Researcher: The target is the ribosomal silencing factor RsfS from a Verrucomicrobiota bacterium: MSLEGLELARRCHAFADSKKASEPVLLDLRALGGASDFFLIVSGDSEPHLKAIAGEVERGVREECGRRPFRVSGNSASQWVILDYGDVLVHVMHTQKRRFYRLEDLWGDAARLEVG

The starting binder is an antibody Fv, numbered sequentially along each chain: VH: QVQLVQSGAEVKKPGASVKVSCKASGYTFTGYFIHWVRQAPGQGLEWMGYIYPKDGDTKYAQNFQDRVTMTRDTSISTAYMELSRLRSDDTAVYYCARNLVVLLPHTMAYWGQGTTVTVSS VL: DIVMSQSPSSLSASVGDRVTITCKSSQSDDDDDNNELALAWYQQKPGKSPKLLIYWASYRASGVPDRFSGSGSGTDFTLTISSLQPEDFATYYCQQASQYGTFGQGTKLEIK

A model of the two together, with the target as the first chain:
């Protein structure tokens, strides 16, 4: 079964949460006319932790949702990984990188949704 | 639609100050960064700094740290850049720009029309 | 401060050509200062404000034709125009946006 949109984003959160990802934020960008409909942003506290989170999201989405990312950008060594499913972008970031870019302040006009 | 409208051209003498305004519309002013970038005649883009209008926090490029002040007035959705102790090599077009969305605070998607500042004796 | 070096500084090309512009960071430390996702490209035509082309090193901004593509990692990044059009006459800037919004010096593209 292939999931998409908000349902996919919530499943991505569940997979990330199973690896103890922290500070989840789910943003709805559909009203803004961007290329992606949803951002899921989660954090980890070490490079191995980021790798575990991203790997579990990829595995879970592939095995349980029938989806593969169109593109994976960044990596755990850069402390910022993007899993790009088209309709959902999953951002896995080190907590320090997240603070450095002031991401807690950057919702703009995007609607913040409950993760679930 | 997002719009950034800047104040008009300025002619200044060396030693003076200039304050350029940038009025924002079409979005939630306090939800995005405003950057200032200048371009001297025939030269490239030079980042000057940013302000985050929600809390007024600023960061300045080292070259400008001593002379630039960035402020905003959230009641009229307007950002300001003031450059003091002007010299002739401050002659440039000054732009304000807004970041794209979340996770792109320093990537500038929307630009003002530019304000020409001429510094001459 | 990071210094961003573009190459070439200028070039002339014909309509239909494939054009490549490179951008290199002066910092050899690849941690926070050279994050490959904090790399952007801009186009600026004479008398106009800059226009965002590419963000996150390889993502095209809204409305940007697919002949524009970005790639690269570490300290080395490339903007490619796969089939040059007359409207692509402009100056192109890279930007490392991880710390200070630093721009490269620009590459002027002239169409023969």
């Amino acid at each position: 079964m292939s999931l998409e949109g908000l349902e996919l984003a919530r499943r991505c959160h569940a997979f990330a949460d199973s690896k103890k990802a922290s500070e989840p934020v789910l943003l709805d960008l559909r009203a803004l006319g961007g290329a992606s409909d949803f951002f899921l942003i989660v954090s980890g506290d070490s490079e191995p932790h980021l790798k575990a989170i991203a790997g579990e999201v990829e595995r879970g989405v592939r095995e349980e949702c029938g989806r593969r990312p169109f593109r994976v950008s960044g990596n755990s060594a850069s402390q910022w990984v993007i899993l790009d499913y088209g309709d959902v972008l999953v951002h896995v970031m080190h907590t320090q990188k997240r603070r450095f870019y002031r991401l807690e302040d950057l919702w703009g006009d995007a609607a913040r949704l409950e993760v679930g | 639609q997002v719009q950034l409208v800047q104040s008009g051209a300025e002619v200044k003498k060396p030693g003076a100050s200039v304050k350029v305004s940038c009025k924002a519309s079409g979005y939630t002013f306090t939800g995005y960064f405003i950057h200032w970038v200048r371009q001297a005649p025939g030269q490239g883009l030079e980042w000057m700094g940013y302000i985050y209008p929600k809390d007024g926090d600023t960061k300045y490029a080292q070259n400008f740290q001593d002379r630039v002040t960035m402020t905003r007035d959230t009641s009229i959705s307007t950002a300001y850049m003031e450059l003091s102790r002007l010299r002739s090599d401050d002659t440039a077009v000054y732009y304000c720009a807004r970041n794209l969305v979340v996770l792109l605070p320093h990537t500038m998607a929307y630009w003002g029309q530019g304000t020409t500042v001429t510094v001459s004796s | 401060d990071i210094v961003m070096s573009q190459s070439p500084s200028s070039l002339s090309a014909s309509v239909g050509d494939r054009v490549t512009i490179t951008c290199k960071s002066s910092q050899s430390d690849d941690d926070d200062d050279n994050n490959e996702l904090a790399l952007a490209w801009y186009q600026q035509k004479p008398g106009k404000s800059p226009k965002l082309l590419i963000y996150w090193a390889s993502y095209r901004a809204s409305g940007v034709p697919d002949r524009f593509s970005g790639s690269g990692s570490g300290t080395d990044f490339t903007l490619t125009i796969s089939s040059l059009q007359p409207e692509d006459f402009a100056t192109y800037y890279c930007q490392q946006a991880s710390q200070y919004g630093t721009f490269g010096q620009g590459t002027k593209l002239e169409i023969k």

What is the site like?

Modeller: All structures and outcomes here are computed predictions, not measurements. The target's strands present a largely hydrophobic face, including Phe39, Trp80, Ile82 and His91, which meets CDR-H3, CDR-L1 and CDR-L2. Around it lie the target's helical Tyr101 and Leu106 and its charged Arg71, Asp84, Lys97, Arg102 and Asp109. Each trial is compared with the parent, the best design so far.

Researcher: What does light-chain Ser58Thr do?

Modeller: This CDR-L2 serine hydrogen-bonds to target Arg71 through both backbone and side chain. Predicted affinity is about the same, and the parent stays. Threonine keeps a side-chain bond, so its hydroxyl probably serves the same purpose.

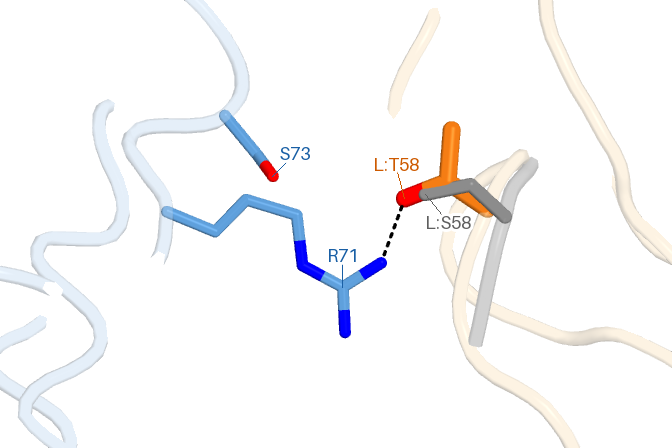
Light-chain Ser58Thr beside target Arg71 and Ser73, with the old side chain gray, the new one orange and target residues blue. Each close-up shows one of several predicted models, with close polar atoms joined by dashes; a bond that most other predictions lack is treated as absent in the text.

Researcher: And heavy-chain Asp57Trp/light-chain Leu37Ser?

Modeller: Asp57 in CDR-H2 forms a salt bridge with target Arg102, while Leu37 in CDR-L1 rests against target Ser73, Gly74, Trp80 and Ile82. Computed binding goes down sharply. No reliable pose emerges; losing the charge, the hydrophobic packing or both could be responsible.

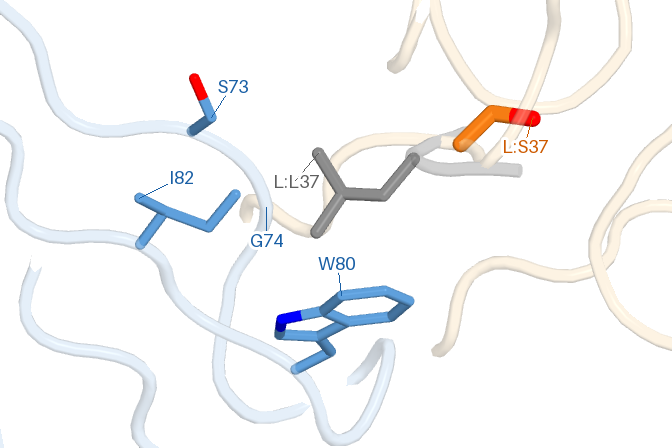
Light-chain Leu37Ser, overlaid on the parent's pose, with target Ser73, Gly74, Trp80 and Ile82.

Researcher: What about heavy-chain Leu103Ala?

Modeller: This CDR-H3 leucine nestles among target Phe39, Ile41, Trp80, His91, Met93 and the target's own Leu103. Predicted affinity falls steeply. The new contacts are uncertain, but a methyl group probably leaves this pocket underfilled.

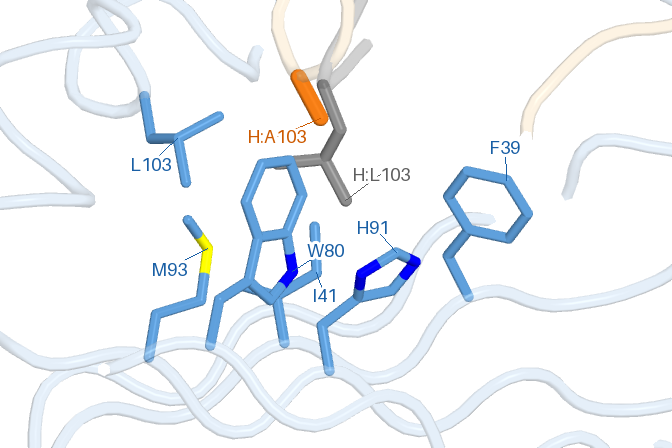
Heavy-chain Leu103Ala among target Phe39, Ile41, Trp80 and His91.

Researcher: How does heavy-chain Asp57Thr fare?

Modeller: It replaces the aspartate paired with target Arg102. Computed binding holds roughly steady, and the parent is retained. Threonine only grazes the arginine, suggesting that this salt bridge is dispensable, perhaps because heavy-chain Asp55 also pairs with it.

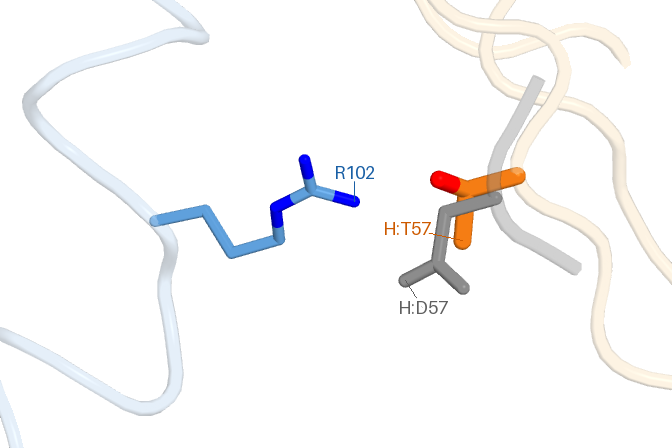
Heavy-chain Asp57Thr beside target Arg102.

Researcher: And heavy-chain Gly31Asp/Pro105Leu?

Modeller: Gly31 in CDR-H1 brushes target Gly108, and Pro105 in CDR-H3 lies against target Tyr101. The pair is strongly disfavored by the calculation, with no dependable pose. Aspartate might repel target Asp109, or the loop might need proline's rigidity; this trial cannot separate them.

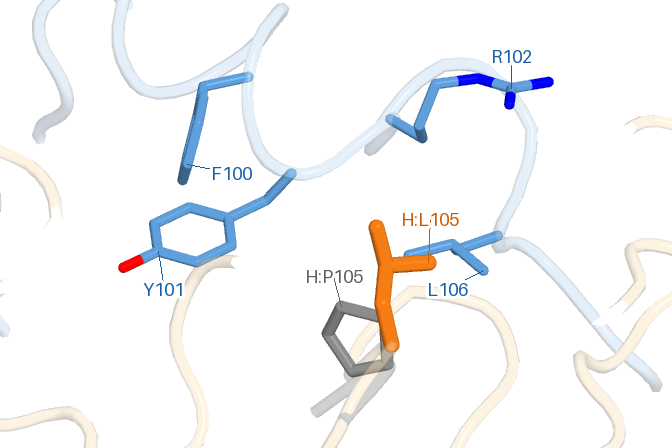
Heavy-chain Pro105Leu, overlaid on the parent's pose, with target Phe100, Tyr101, Arg102 and Leu106.

Researcher: What happens with light-chain Trp56Thr?

Modeller: The CDR-L2 tryptophan covers target Phe39, Trp80, Ile82, Leu89 and His91. The modelled interaction gets much weaker. Threonine's placement is unresolved, but it presumably cannot cover the broad nonpolar patch that an indole ring spans.

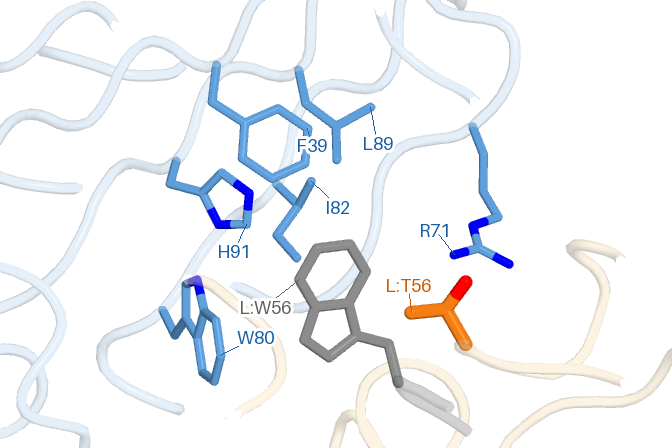
Light-chain Trp56Thr against target Phe39, Trp80, Ile82, Leu89 and His91.

Researcher: And heavy-chain Leu103Tyr?

Modeller: This is again the leucine in the pocket by target Trp80 and His91. Computed binding goes far down, leaving no trustworthy pose. Tyrosine may be too bulky or polar where alanine seems too small.

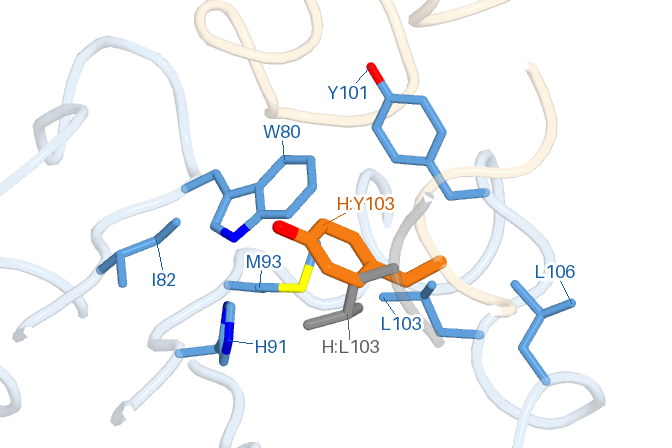
Heavy-chain Leu103Tyr, overlaid on the parent's pose, with target Trp80, His91 and Met93.

Researcher: What does light-chain Tyr59Trp do?

Modeller: The CDR-L2 tyrosine lies against target Arg71 and Asp84, hydrogen-bonding to the latter. Predicted affinity falls sharply. The resulting geometry is unclear, though tryptophan is larger and lacks the hydroxyl, and either difference could matter.

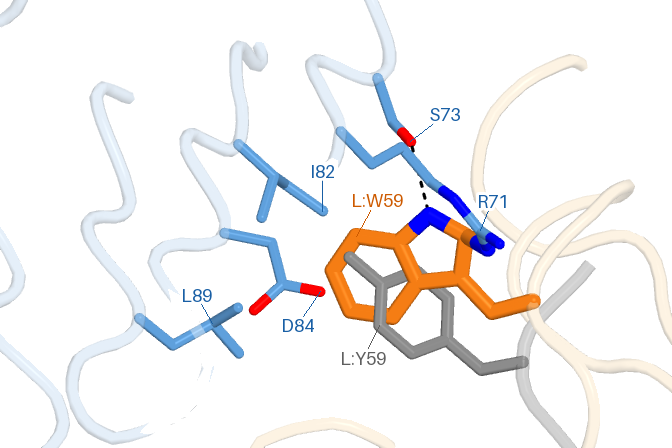
Light-chain Tyr59Trp near target Arg71 and Asp84.

Researcher: And light-chain Tyr59Ala?

Modeller: The same contacts with target Arg71 and Asp84 are involved. The modelled interaction gets far weaker, and the pose is uncertain. With both larger and smaller replacements disfavored, tyrosine's combination of ring and hydroxyl seems to suit this spot.

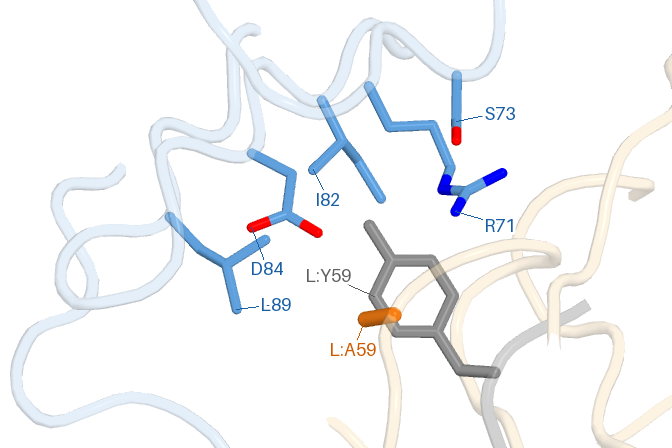
Light-chain Tyr59Ala near target Arg71 and Asp84.

Researcher: How about light-chain Leu37Trp?

Modeller: The leucine sits against target Ser73, Gly74, Trp80 and Ile82. The calculation heavily disfavors this mutation. No new contacts can be trusted, but hydrophobicity alone appears insufficient: tryptophan may simply not fit.

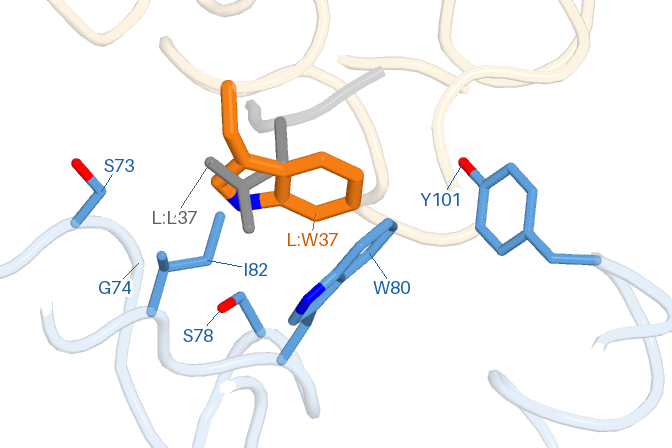
Light-chain Leu37Trp with target Ser73, Gly74, Trp80 and Ile82.

Researcher: And heavy-chain Leu103Gly/light-chain Asp31Tyr?

Modeller: The leucine fills the pocket by target Trp80, whereas Asp31 in CDR-L1 scarcely reaches target Lys97. Computed binding goes down steeply, without a credible pose. An emptied pocket would fit the alanine result, although the tyrosine's share is unknown.

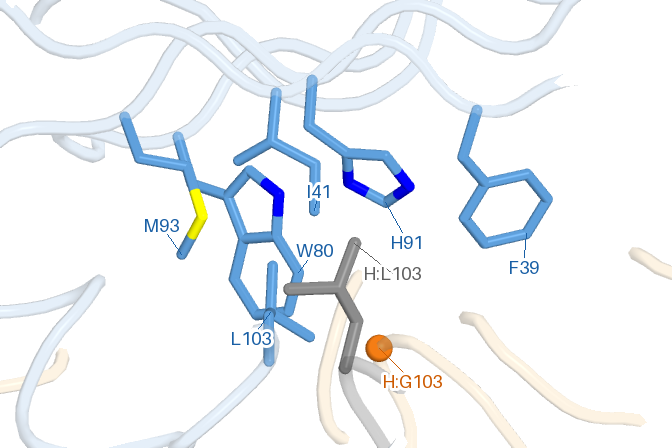
Heavy-chain Leu103Gly among target Phe39, Ile41, Trp80 and His91.

Researcher: What about light-chain Leu37Ala?

Modeller: This shortens the leucine that meets target Trp80 and Ile82. Predicted affinity falls a long way. The pose is unresolved, but together with the tryptophan result, this suggests a need for a medium-sized hydrophobic side chain.

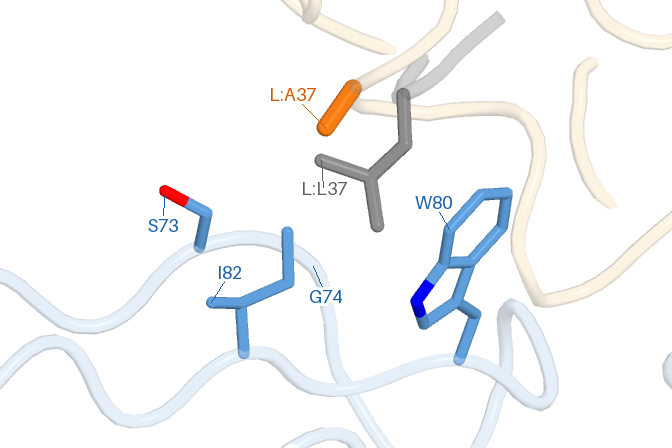
Light-chain Leu37Ala, overlaid on the parent's pose, with target Ser73, Gly74, Trp80 and Ile82.

Researcher: And light-chain Asp31Ser/Ser98Thr?

Modeller: Asp31 skims target Lys97, and Ser98 in CDR-L3 skims target Phe100 and Tyr101. The modelled interaction is essentially unchanged, so the starting design remains the parent. Both replacements make similarly faint contact, which probably explains the tolerance.

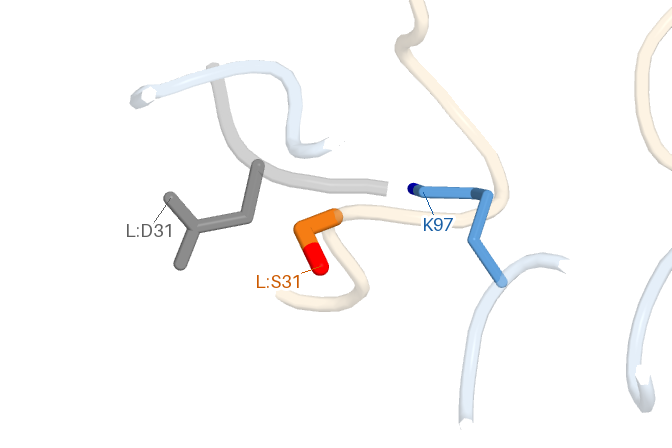
Light-chain Asp31Ser beside target Lys97.

Researcher: How does heavy-chain Leu103Ala/light-chain Tyr59Phe fare?

Modeller: The leucine occupies the hydrophobic pocket, and the tyrosine contacts target Arg71 and Asp84. Computed binding goes down greatly, with no reliable structure. Leu103Ala alone already causes a large predicted loss, so we cannot tell whether the tyrosine's hydroxyl matters.

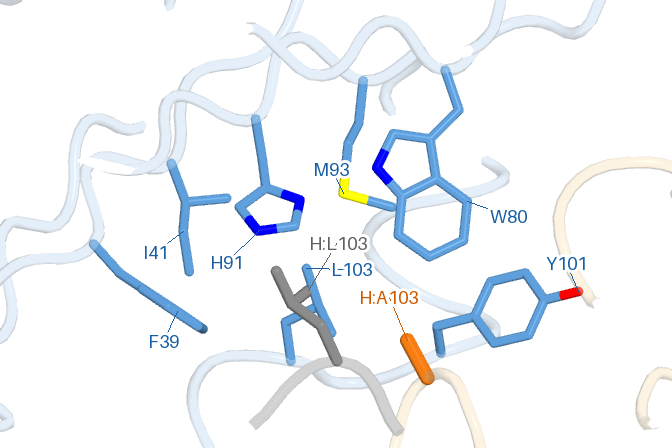
Heavy-chain Leu103Ala with target Phe39, Trp80, His91 and Met93.

Researcher: What does light-chain Glu36Pro do?

Modeller: This CDR-L1 glutamate makes only glancing contact with target Gly74 and Asn75. Predicted affinity rises, and the variant becomes the parent. Proline settles against target Ser78, and neighboring light-chain Asn35 gains a hydrogen bond to target Tyr101. Proline's restricted backbone may hold the loop in a shape that suits both contacts.

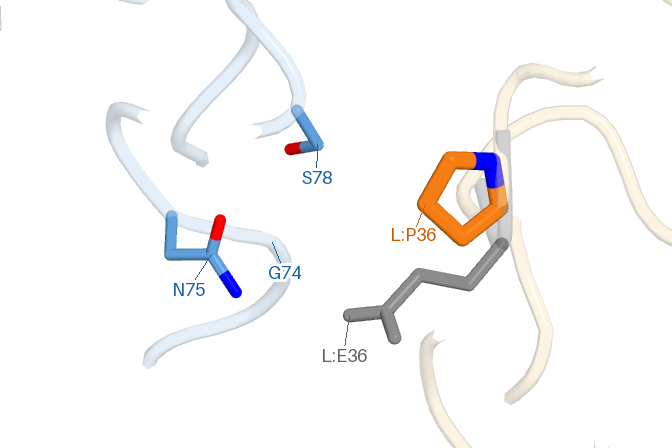
Light-chain Glu36Pro with target Gly74, Asn75 and Ser78.

Researcher: And heavy-chain Gly31Asn?

Modeller: In this parent, the glycine lightly touches target Asp105 and Gly108. The modelled interaction gets stronger, and the mutation is carried forward. Asparagine rests on target Gly108 and hydrogen-bonds to Asp109, plausibly because its neutral amide can donate to a carboxylate.

Elsewhere, heavy-chain Tyr50 gains a hydrogen bond to target Arg102, and heavy-chain Val101 meets target Leu29 and Trp107. Heavy-chain Tyr52, Asp55 and Val102 respectively lose a hydrogen bond to the target's Asp105 backbone, a salt bridge to its Arg102 and packing against its Phe39. The benefit may therefore reflect more than one bond.

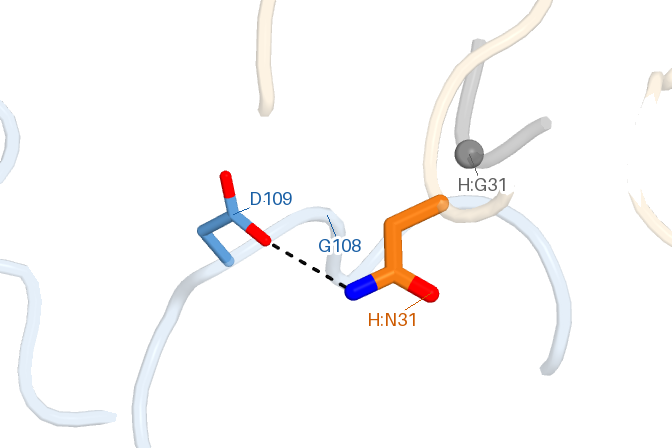
Heavy-chain Gly31Asn beside target Gly108 and Asp109.

Researcher: What about heavy-chain Val102Gly/Leu103Val?

Modeller: Val102 now only grazes target Trp80, while the leucine contacts target Phe39, Ile41, Trp80, His91 and Leu103. The pair is favored by the calculation and joins the parent. Gly102 makes a backbone-to-backbone hydrogen bond with target Leu106, and Val103 fits against target Trp80, His91, Met93 and Leu103. Heavy-chain Val101 and Pro105 gain packing against target Leu32 and Tyr101, respectively. Glycine may let the loop reseat so that valine fills enough of the pocket, but neither mutation is tested alone.

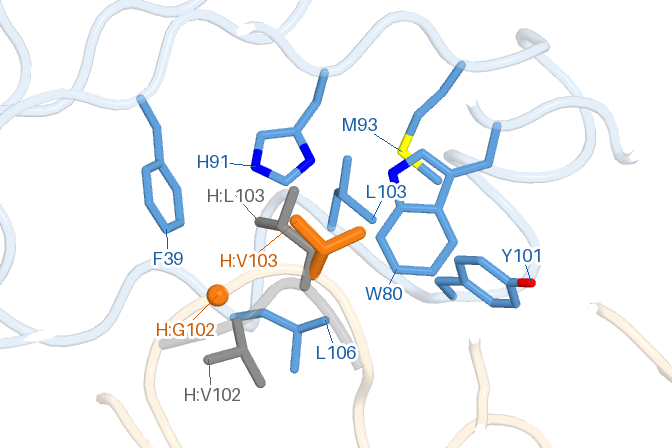
Heavy-chain Val102Gly/Leu103Val with target Trp80, His91, Met93 and Leu106.

Researcher: Which design is best overall?

Modeller: The one combining light-chain Glu36Pro with heavy-chain Gly31Asn/Val102Gly/Leu103Val. Its interface is confidently modelled, and its predicted binding is far stronger than the starting design's: VH: QVQLVQSGAEVKKPGASVKVSCKASGYTFTNYFIHWVRQAPGQGLEWMGYIYPKDGDTKYAQNFQDRVTMTRDTSISTAYMELSRLRSDDTAVYYCARNLVGVLPHTMAYWGQGTTVTVSS VL: DIVMSQSPSSLSASVGDRVTITCKSSQSDDDDDNNPLALAWYQQKPGKSPKLLIYWASYRASGVPDRFSGSGSGTDFTLTISSLQPEDFATYYCQQASQYGTFGQGTKLEIK

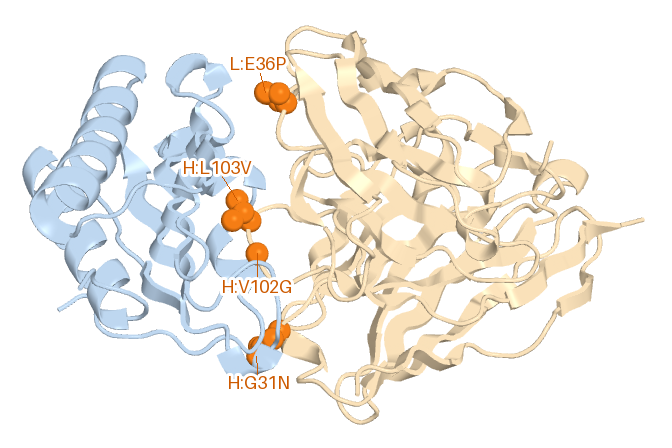
The final complex, with the target pale blue, the binder pale orange and side chains that differ from the start as orange spheres.

Researcher: What does this target want from a binder?

Modeller: The predictions favor closely fitted hydrophobic cover around target Trp80: a broad aromatic at light-chain 56, leucine at light-chain 37, and a branched aliphatic at heavy-chain 103, either leucine or, with glycine before it, valine. They also favor tyrosine at light-chain 59 against target Arg71 and Asp84, proline at light-chain 36, and a neutral hydrogen-bond donor, asparagine, at heavy-chain 31 facing target Asp109.

Small polar replacements appear tolerated at heavy-chain 57 and light-chain 31, 58 and 98. The calculations argue against cutting the core side chains down to very small ones, putting large aromatics in place of the two core leucines, or swapping light-chain Tyr59 for tryptophan or alanine.